# An antibody Fv against an HPr family phosphocarrier protein

The surface this antibody covers runs across helices, an adjoining stretch of strand and the nearby loops of an HPr family phosphocarrier protein from Eubacteriales. It mixes exposed hydrophobic side chains with charged and polar ones.

Target sequence: MVTRRIRLETINDVKSFNTKAIHCPYELDLVSGRYKIDGKSIMGIFSLDLSQPIELHLYCEENDPVVKEFDEFAV

Starting Fv: VH: EVKLLESGGGLVKPGGSLKLSCTASGITLENNVMSWVRQIPEKRLEWVASITVKSRTYYPDSVAGRFTISRDNVRNILYLQMSSLRSEDTALYYCARLDPRDYWGQGTLVTVSS VL: DIVMTQAAFSNPVTLGTSASISCRSTKSLDDEETPPFLYWYLQKPGQSPQLLIYQNYYRKSGVPNRFSSSGSGTDFTLRISRVEAEDVGVYYCAQISVSSGTFGGGTKLEIK

Modelled complex:
């Protein structure tokens, strides 16, 4: 499992992130405080507090090329 | 395997109240946007309530002030409290997650009739 | 207050040919700050609804690629190539966001 701290500041960031998540072959979660949501769910993402950085949990190996797809959101 | 099972439907007179329950397994309700969707028999679907991860609730004007969605996060049960019921509330009520992997119960029938 | 409008019946189609189901919204789905998305659901006889297409274009896992959605703004189309007998049912479009949702009236797929 790979973890990254990310920030989704704009509606376009959320859409871009969710598009990449949908095409990702692995499961992934977004964690904000005690909440852990399916990162492929656009409704789930919009229900989080996005004013603060959130934690991406990506269920793949650290060296998987898919990890780079999410680097644009990293903080 | 995700399962949603609604209960609490029945026959009620106009102006009455019912509380619907949805027991969930294989899915943690607290971590999902959950909805109630109703269907007038052999007719259209109508969204009637949603509850978000942070427990914000949303309703269409047709039921606002009469229906309340809530959940028990310990027991993993979603609720719909219905009051001031009207004949147009007669429907099959589904508990659902709507995207991206949708889950639906079988529905529970509410009949509002004098 | 977004109304989704569908015809109650499709044009009848022969098995193995294509069907198209139209959906129109009263407001562009592109104009919302927290945008609603277009969804397509199928309800087969005696069953709960099931998702076919979410977020305008994406097929739910397990939905055959002969189902596709197109359109934008106020006009949307679900296309079913090579219609099969198990495709019979009522097709609903919907606009859905975290805070709202509206379903169309449903379109019954008719086979000649």

Numbering runs sequentially along each chain and follows no antibody scheme. Binder residues are marked heavy or light, and each round is compared with the template, the best design up to that point. All structures and effects on binding are computed, with no experimental confirmation.

## Around the Met43 helix and the Tyr35 strand

In the first round, the heavy V33M + light F37L variant is predicted to be a much weaker binder than the template. In CDR-H1, heavy Met33 lies against target Met43 as the valine does, but in CDR-L1, light Leu37 only grazes target Ile42, which the phenylalanine covers. Losing that broad ring is a plausible cost, though the two mutations cannot be separated.

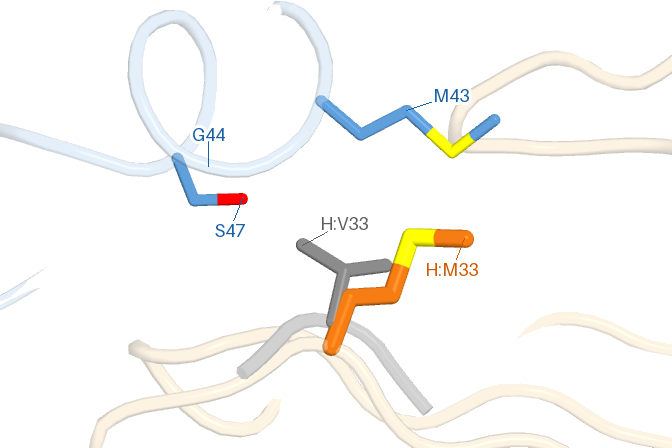
Heavy V33M beside target Met43, Gly44 and Ser47, with the old side chain in gray, the new one in orange and the target's residues in blue. In every panel, a dashed line is a polar contact in that particular model; the text counts only contacts that most of the models share.

Next comes light E33P, with which modelled binding worsens. The CDR-L1 glutamate rests against target Ile11, while the proline hardly reaches it. Elsewhere, heavy Asp99 gains a hydrogen bond to target Ser41 and heavy Val53 loses target Tyr35. Such distant changes suggest a small shift in pose, but leave the cause uncertain.

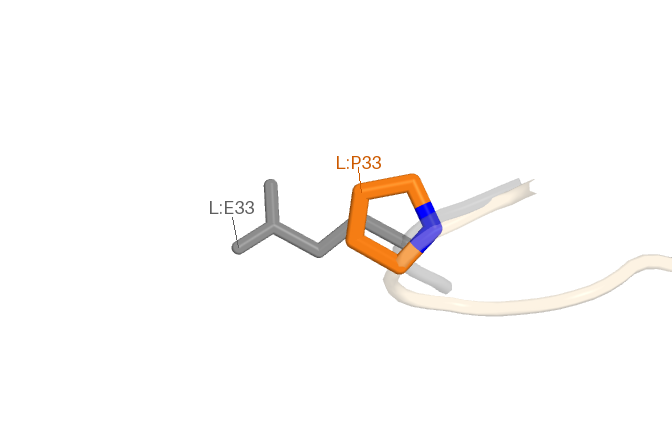
Light E33P, with the old binder laid onto the new pose and no target residue close enough to draw.

The heavy K54E variant seems, in the prediction, to bind about as strongly as the template. This CDR-H2 side chain keeps its contact with target Tyr35 and now reaches target Asp49, hydrogen bonding to its backbone. Bringing two carboxylates together may offset that gain, so the template keeps its lysine.

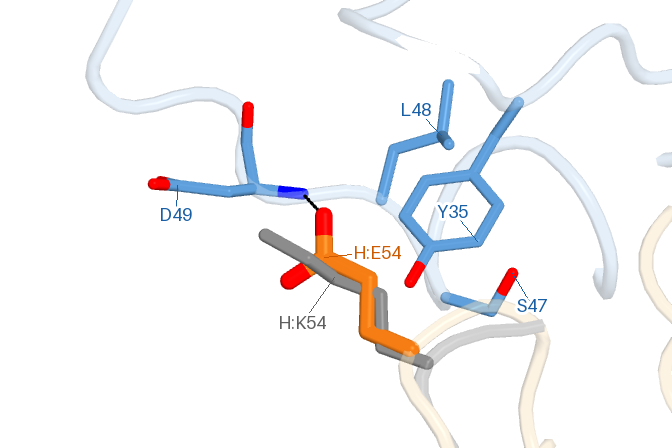
Heavy K54E with target Tyr35, Ser47, Leu48 and Asp49.

Introduced together, heavy D99N + light Y39W + light Y58M are a large predicted setback. In the template, heavy Asp99 in CDR-H3 and light Tyr39 in CDR-L1 both meet target Met43, while light Tyr58 in CDR-L2 covers target Ile22 and His23. The variant cannot be placed reliably on the target, so there are no new contacts to interpret and no single mutation to blame.

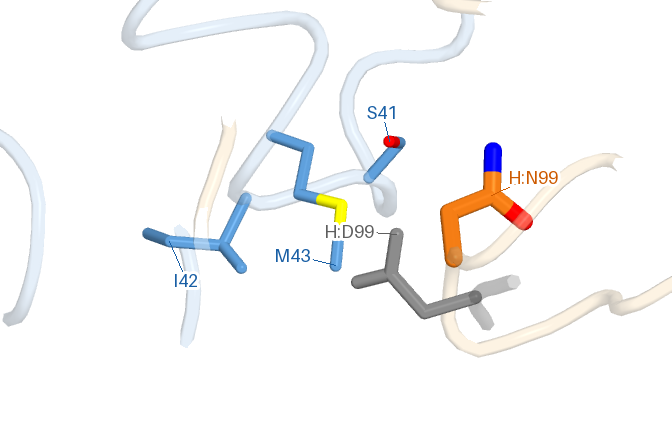
Heavy D99N near target Ser41, Ile42 and Met43, with the variant laid onto the earlier design's pose.

The heavy V53S + light Q55Y variant is a weaker binder in the model. Light Tyr55 in CDR-L2 preserves the glutamine's hydrogen bond to target Asn18 and its contact with Ile42. In CDR-H2, however, the small, polar heavy Ser53 only skims target Tyr35, Ile37 and Ser47, where the valine sits snugly.

Heavy Glu30 also loses its hold on target Arg34 and Tyr35, and heavy Asn31 trades its hydrogen bond to target Lys36 for a backbone one to Asp38. Heavy Asp99 gains target Ser41. I suspect the serine loosens the grip on the strand, but it is not tested alone.

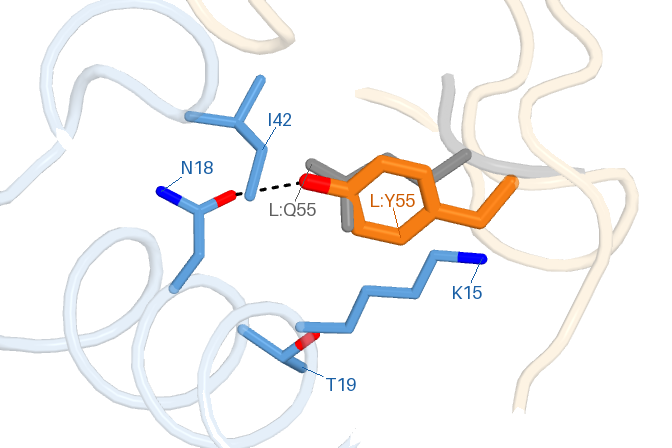
Light Q55Y with target Lys15, Asn18, Thr19 and Ile42, the old binder laid onto the new pose.

## CDR-L1 and CDR-H3, near Lys15 and Lys40

With light P35E, predicted binding holds. The CDR-L1 proline leans on target Lys15, and one might expect a glutamate to pair with that lysine, but it makes no lasting contact with the target. The proline's contact appears dispensable, and the template is unchanged.

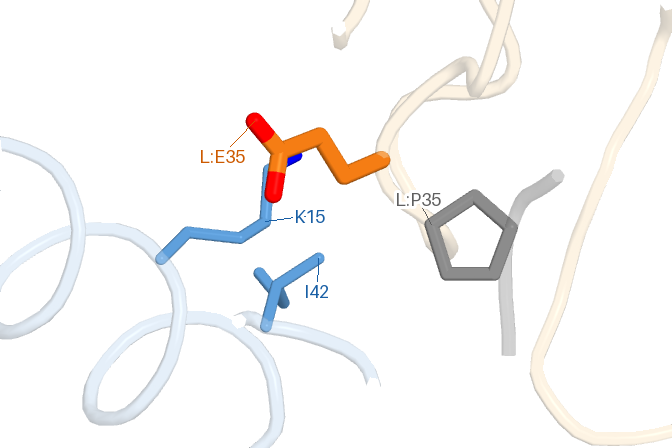
Light P35E near target Lys15 and Ile42, with the old binder laid onto the new pose.

The heavy L98S + heavy P100M + light T34R variant is expected to bind far less strongly. In CDR-H3, heavy Ser98 is as marginal to target Met43 as the leucine, and heavy Met100 keeps the proline's contacts with target Lys40 and Ser41. Light Arg34 in CDR-L1 still brushes target Phe46, but no longer Ile11.

The remaining changes are scattered: new contacts form with target Thr19, Ser41 and Phe46, while heavy Glu30, Asn31 and Val53 each lose one. An altered CDR-H3 shape could be responsible, but the contacts do not explain so large a drop.

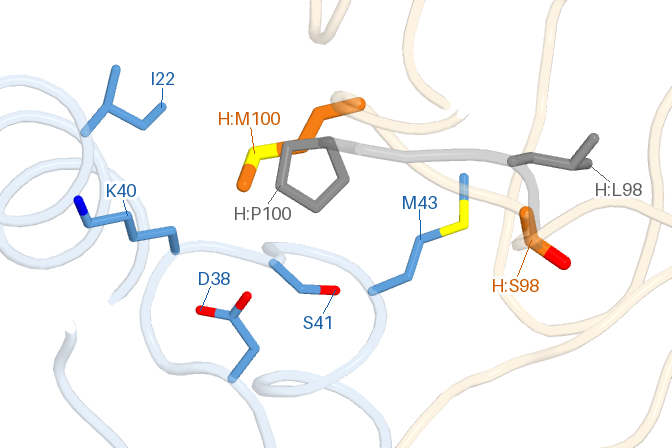
Heavy P100M + heavy L98S with target Ile22, Asp38, Lys40, Ser41 and Met43.

## The patch from Phe46 to Asp49

Introduced into the binder, heavy K54L + light S99T improve predicted binding, and both enter the template. Where the lysine meets only target Tyr35, heavy Leu54 also reaches Leu48 and Asp49. A branched hydrocarbon is a natural partner for an aromatic ring and another leucine. Light position 99, in CDR-L3, stays clear of the target as either serine or threonine.

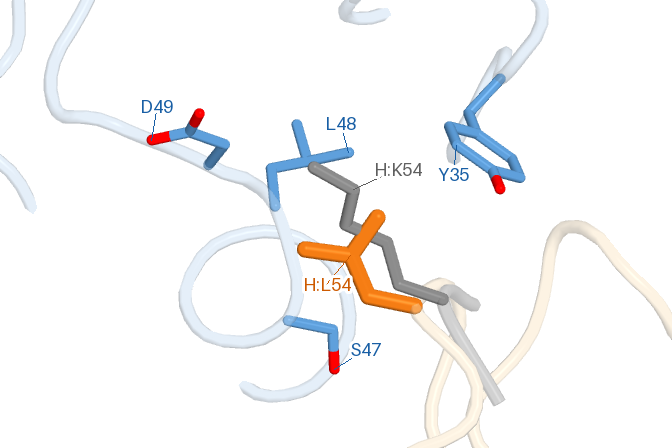
Heavy K54L with target Tyr35, Ser47, Leu48 and Asp49.

The heavy L54K variant is predicted to bind more weakly than this new template. The restored lysine keeps target Tyr35 but gives up Leu48 and Asp49. Because light Thr99 remains, this round isolates the leucine's contribution. Given that glutamate does no better than lysine, the site seems to reward hydrophobic cover over either charge, and the leucine stays.

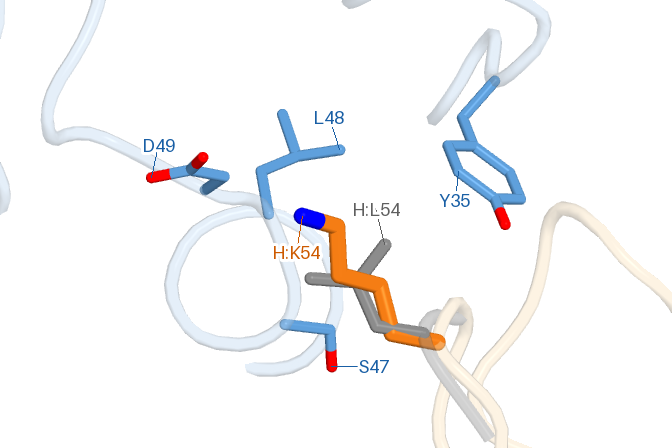
Heavy L54K with target Tyr35, Ser47, Leu48 and Asp49.

For heavy T28I + light E33P + light V98I, computed binding is essentially unchanged, and none is kept. Heavy position 28 in CDR-H1 remains off the target, and light position 33, already only grazing target Ile11 in this template, does the same as proline. In CDR-L3, the longer light Ile98 exchanges the valine's contact with target Met43 for Phe46 and Ser47, which may be an even trade.

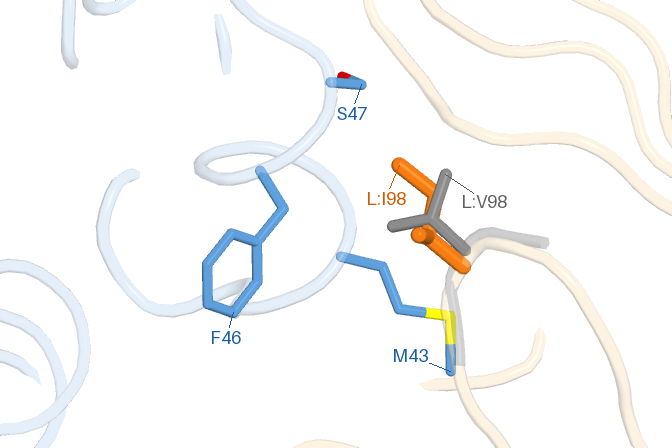
Light V98I with target Met43, Phe46 and Ser47.

## The Asp38 to Ser41 turn and the neighbouring helix

The heavy P100Y variant appears to bind more strongly in the model, and it becomes the template. The tyrosine retains the proline's contacts with target Lys40 and Ser41, and extends to lie against Asp38 and hydrogen bond to it. Tyrosine suits such a polar patch, offering a flat ring for the lysine's aliphatic stem and a hydroxyl for the carboxylate. Neighbouring heavy Asp99 gains a hydrogen bond to target Ser41, while light Tyr54 in the framework loses target Ile22.

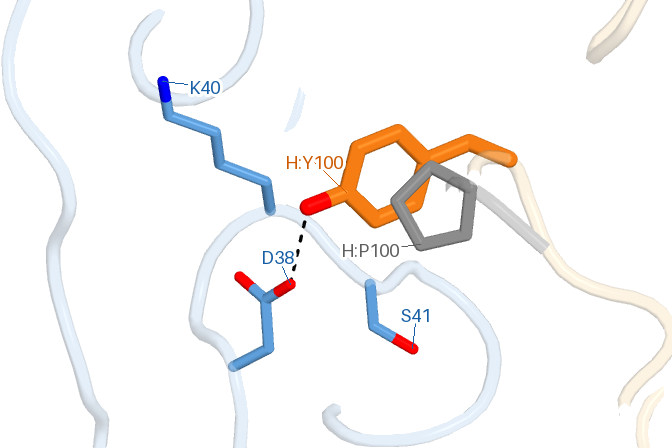
Heavy P100Y with target Asp38, Lys40 and Ser41.

Added to this, light P36A + light K60A + light V98L are a predicted improvement, and all three are carried forward. Light positions 36 in CDR-L1 and 60 in CDR-L2 have no persistent target contact before or after. Light Leu98 moves from target Met43 to Phe46 and Ser47.

Around them, heavy Val53 gains a backbone hydrogen bond to target Ser47 as heavy Thr52 leaves it, light Phe37 reaches target Lys15, and light Tyr54 regains target Ile22. It is tempting to credit the leucine, but isoleucine reaches the same partners without a net gain, and the alanines could act indirectly through loop shape.

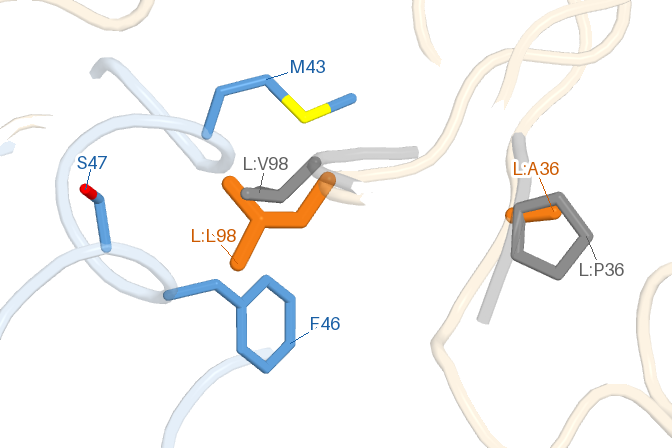
Light V98L + light P36A, with target Met43, Phe46 and Ser47.

The heavy V53F + heavy Y100N + light Q55I variant is modelled as a much weaker binder. Heavy Phe53 spreads onto target Gly44 and Leu48 but loses the backbone hydrogen bond to Ser47. Heavy Asn100 keeps only target Lys40, and light Ile55 touches target Ile42 but has no polar group for Asn18.

Heavy Arg97 gains a salt bridge to target Asp38 and heavy Asp99 a hydrogen bond to the Ile42 backbone, while heavy Asn31 loses its bond to target Lys36 and heavy Leu54 slips off Asp49. Every mutated position gives up a hydrogen bond, so the cost may well be shared.

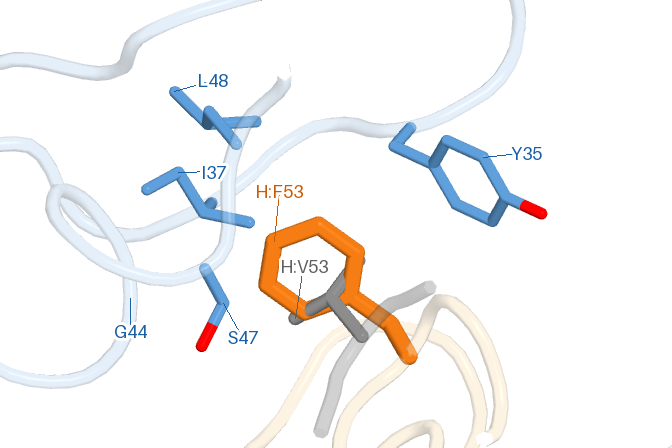
Heavy V53F with target Tyr35, Ile37, Gly44, Ser47 and Leu48.

## Along the strand and the CDR3 loops

With heavy E30I, predicted binding stays level and the template stands. The CDR-H1 isoleucine keeps the contact with target Tyr35 but cannot form the glutamate's salt bridge to Arg34. An ion pair at the rim competes with water and may be worth little, or the added hydrophobicity may compensate.

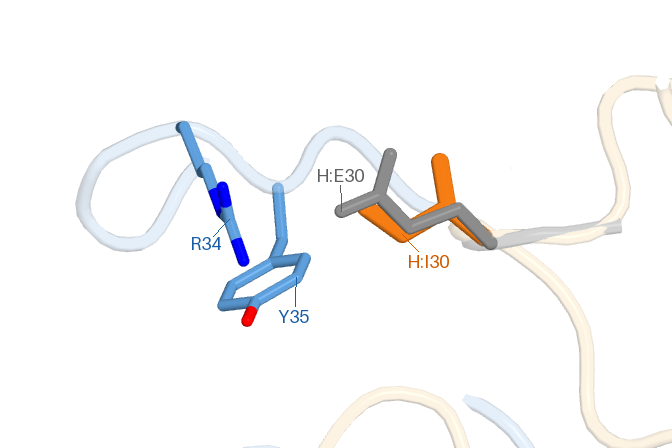
Heavy E30I with target Arg34 and Tyr35.

The heavy Y100K + light E33V variant looks, by prediction, to bind less strongly. Heavy Lys100 touches only target Lys40, a like charge, and forms no salt bridge to Asp38 to replace the tyrosine's hydrogen bond. Light Val33 is as marginal to target Ile11 as the glutamate. Heavy Asp99 gains a hydrogen bond to the target Met43 backbone, and light Phe37 loses target Lys15. Removing the tyrosine is the likelier cause, although the valine may contribute.

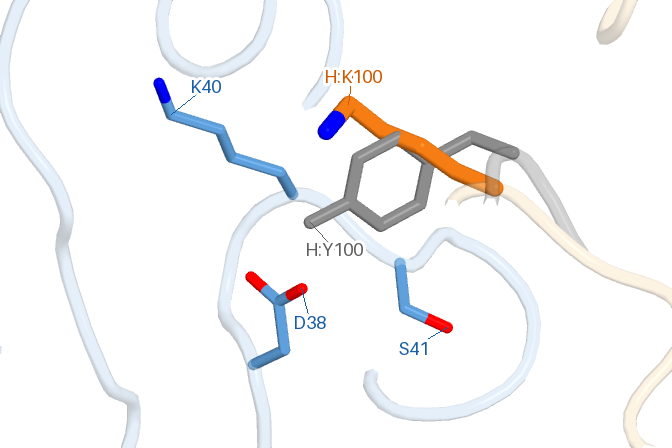
Heavy Y100K with target Asp38, Lys40 and Ser41.

Introduced into CDR-L3, light S97R is neutral for computed binding and is not adopted. Serine and arginine alike only brush target Met43, so the extra length and charge apparently find nothing to engage.

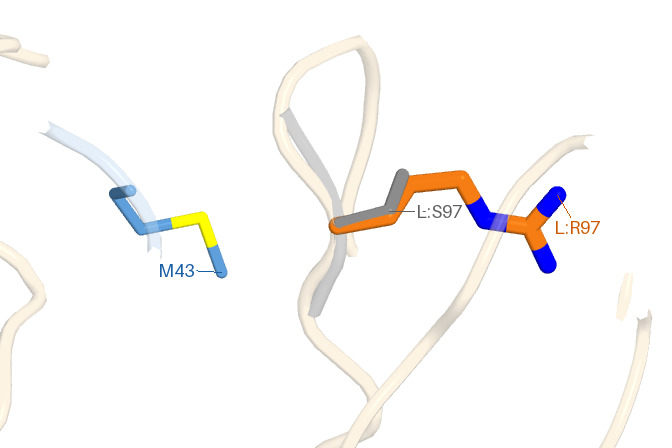
Light S97R beside target Met43.

The light E33P + light Y57S + light L98V variant is predicted to bind no differently, leaving the template in place. Light Pro33 still skims target Ile11, and light position 57 in CDR-L2 remains out of contact. Light Val98 keeps target Phe46 and swaps Ser47 for Met43. Light Phe37 picks up target Phe46 and light Tyr39 picks up Met43, while heavy Val53 loses its hydrogen bond to Ser47. The neighbours seem able to adjust, another reason not to credit light Leu98 alone for the earlier gain.

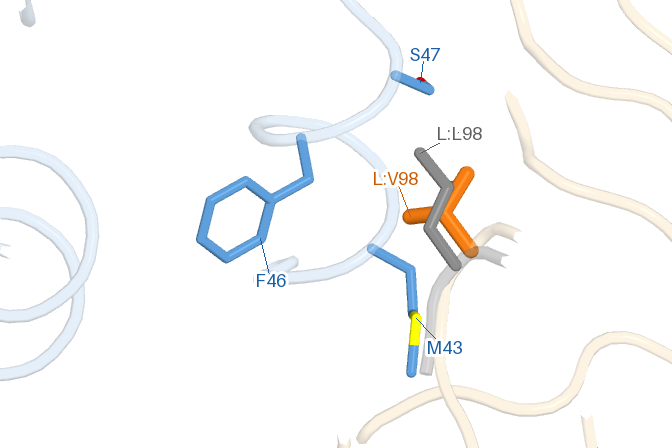
Light L98V with target Met43, Phe46 and Ser47.

With heavy N31W, modelled binding also holds, and the asparagine is retained. The CDR-H1 tryptophan stays against target Lys36 but lacks the asparagine's hydrogen bond to its backbone. A broad ring beside the lysine may make up for the lost bond.

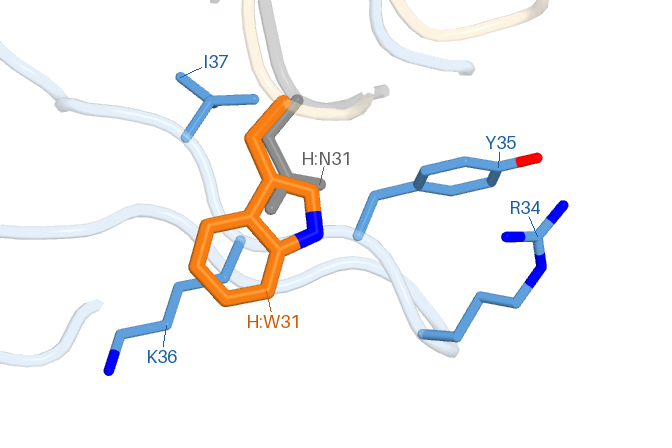
Heavy N31W with target Arg34, Tyr35, Lys36 and Ile37.

## The complex as a whole

The best design is the template from round 12, carrying heavy K54L + heavy P100Y + light P36A + light K60A + light V98L + light S99T. It is predicted to bind far better than the starting Fv, with a confidently modelled interface.

Final Fv: VH: EVKLLESGGGLVKPGGSLKLSCTASGITLENNVMSWVRQIPEKRLEWVASITVLSRTYYPDSVAGRFTISRDNVRNILYLQMSSLRSEDTALYYCARLDYRDYWGQGTLVTVSS VL: DIVMTQAAFSNPVTLGTSASISCRSTKSLDDEETPAFLYWYLQKPGQSPQLLIYQNYYRASGVPNRFSSSGSGTDFTLRISRVEAEDVGVYYCAQISLTSGTFGGGTKLEIK

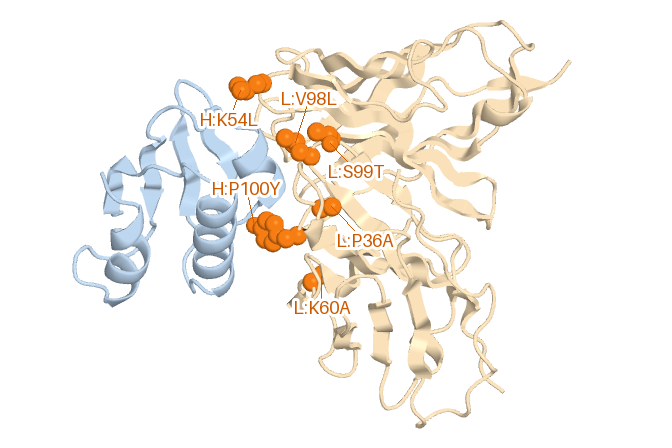
The whole final complex, with the target in pale blue, the binder in pale orange and side chains that differ from the start as orange spheres.

## What this target wants from a binder

The predictions most clearly favor two choices, each supported by a single mutation: a hydrophobic leucine at heavy 54 spanning target Tyr35, Leu48 and Asp49, and a tyrosine at heavy 100 covering target Lys40 and Ser41 while hydrogen bonding to Asp38.

Evidence for the rest is less direct. The models favor keeping a compact hydrophobe at heavy 53, an aromatic at light 37 against target Ile42, and a hydrogen-bonding side chain at light 55 for target Asn18. Heavy Val33, heavy Asp99 and light Ile96 surround target Met43, heavy Arg101 pairs with target Glu27, and light Tyr54 and Tyr58 cover target Ile22. Light 98 appears to accept several branched aliphatic residues near target Phe46, and heavy 30, heavy 31, light 35 and light 97 tolerate the substitutions tried.

The predictions argue against a charge at heavy 54, giving up the tyrosine at heavy 100, or changing the contacts around target Met43 and Ile22 all at once. Nor do they reward charges added merely because an opposite one lies nearby; they favor side chains that fit closely against the target and preserve its central hydrogen bonds.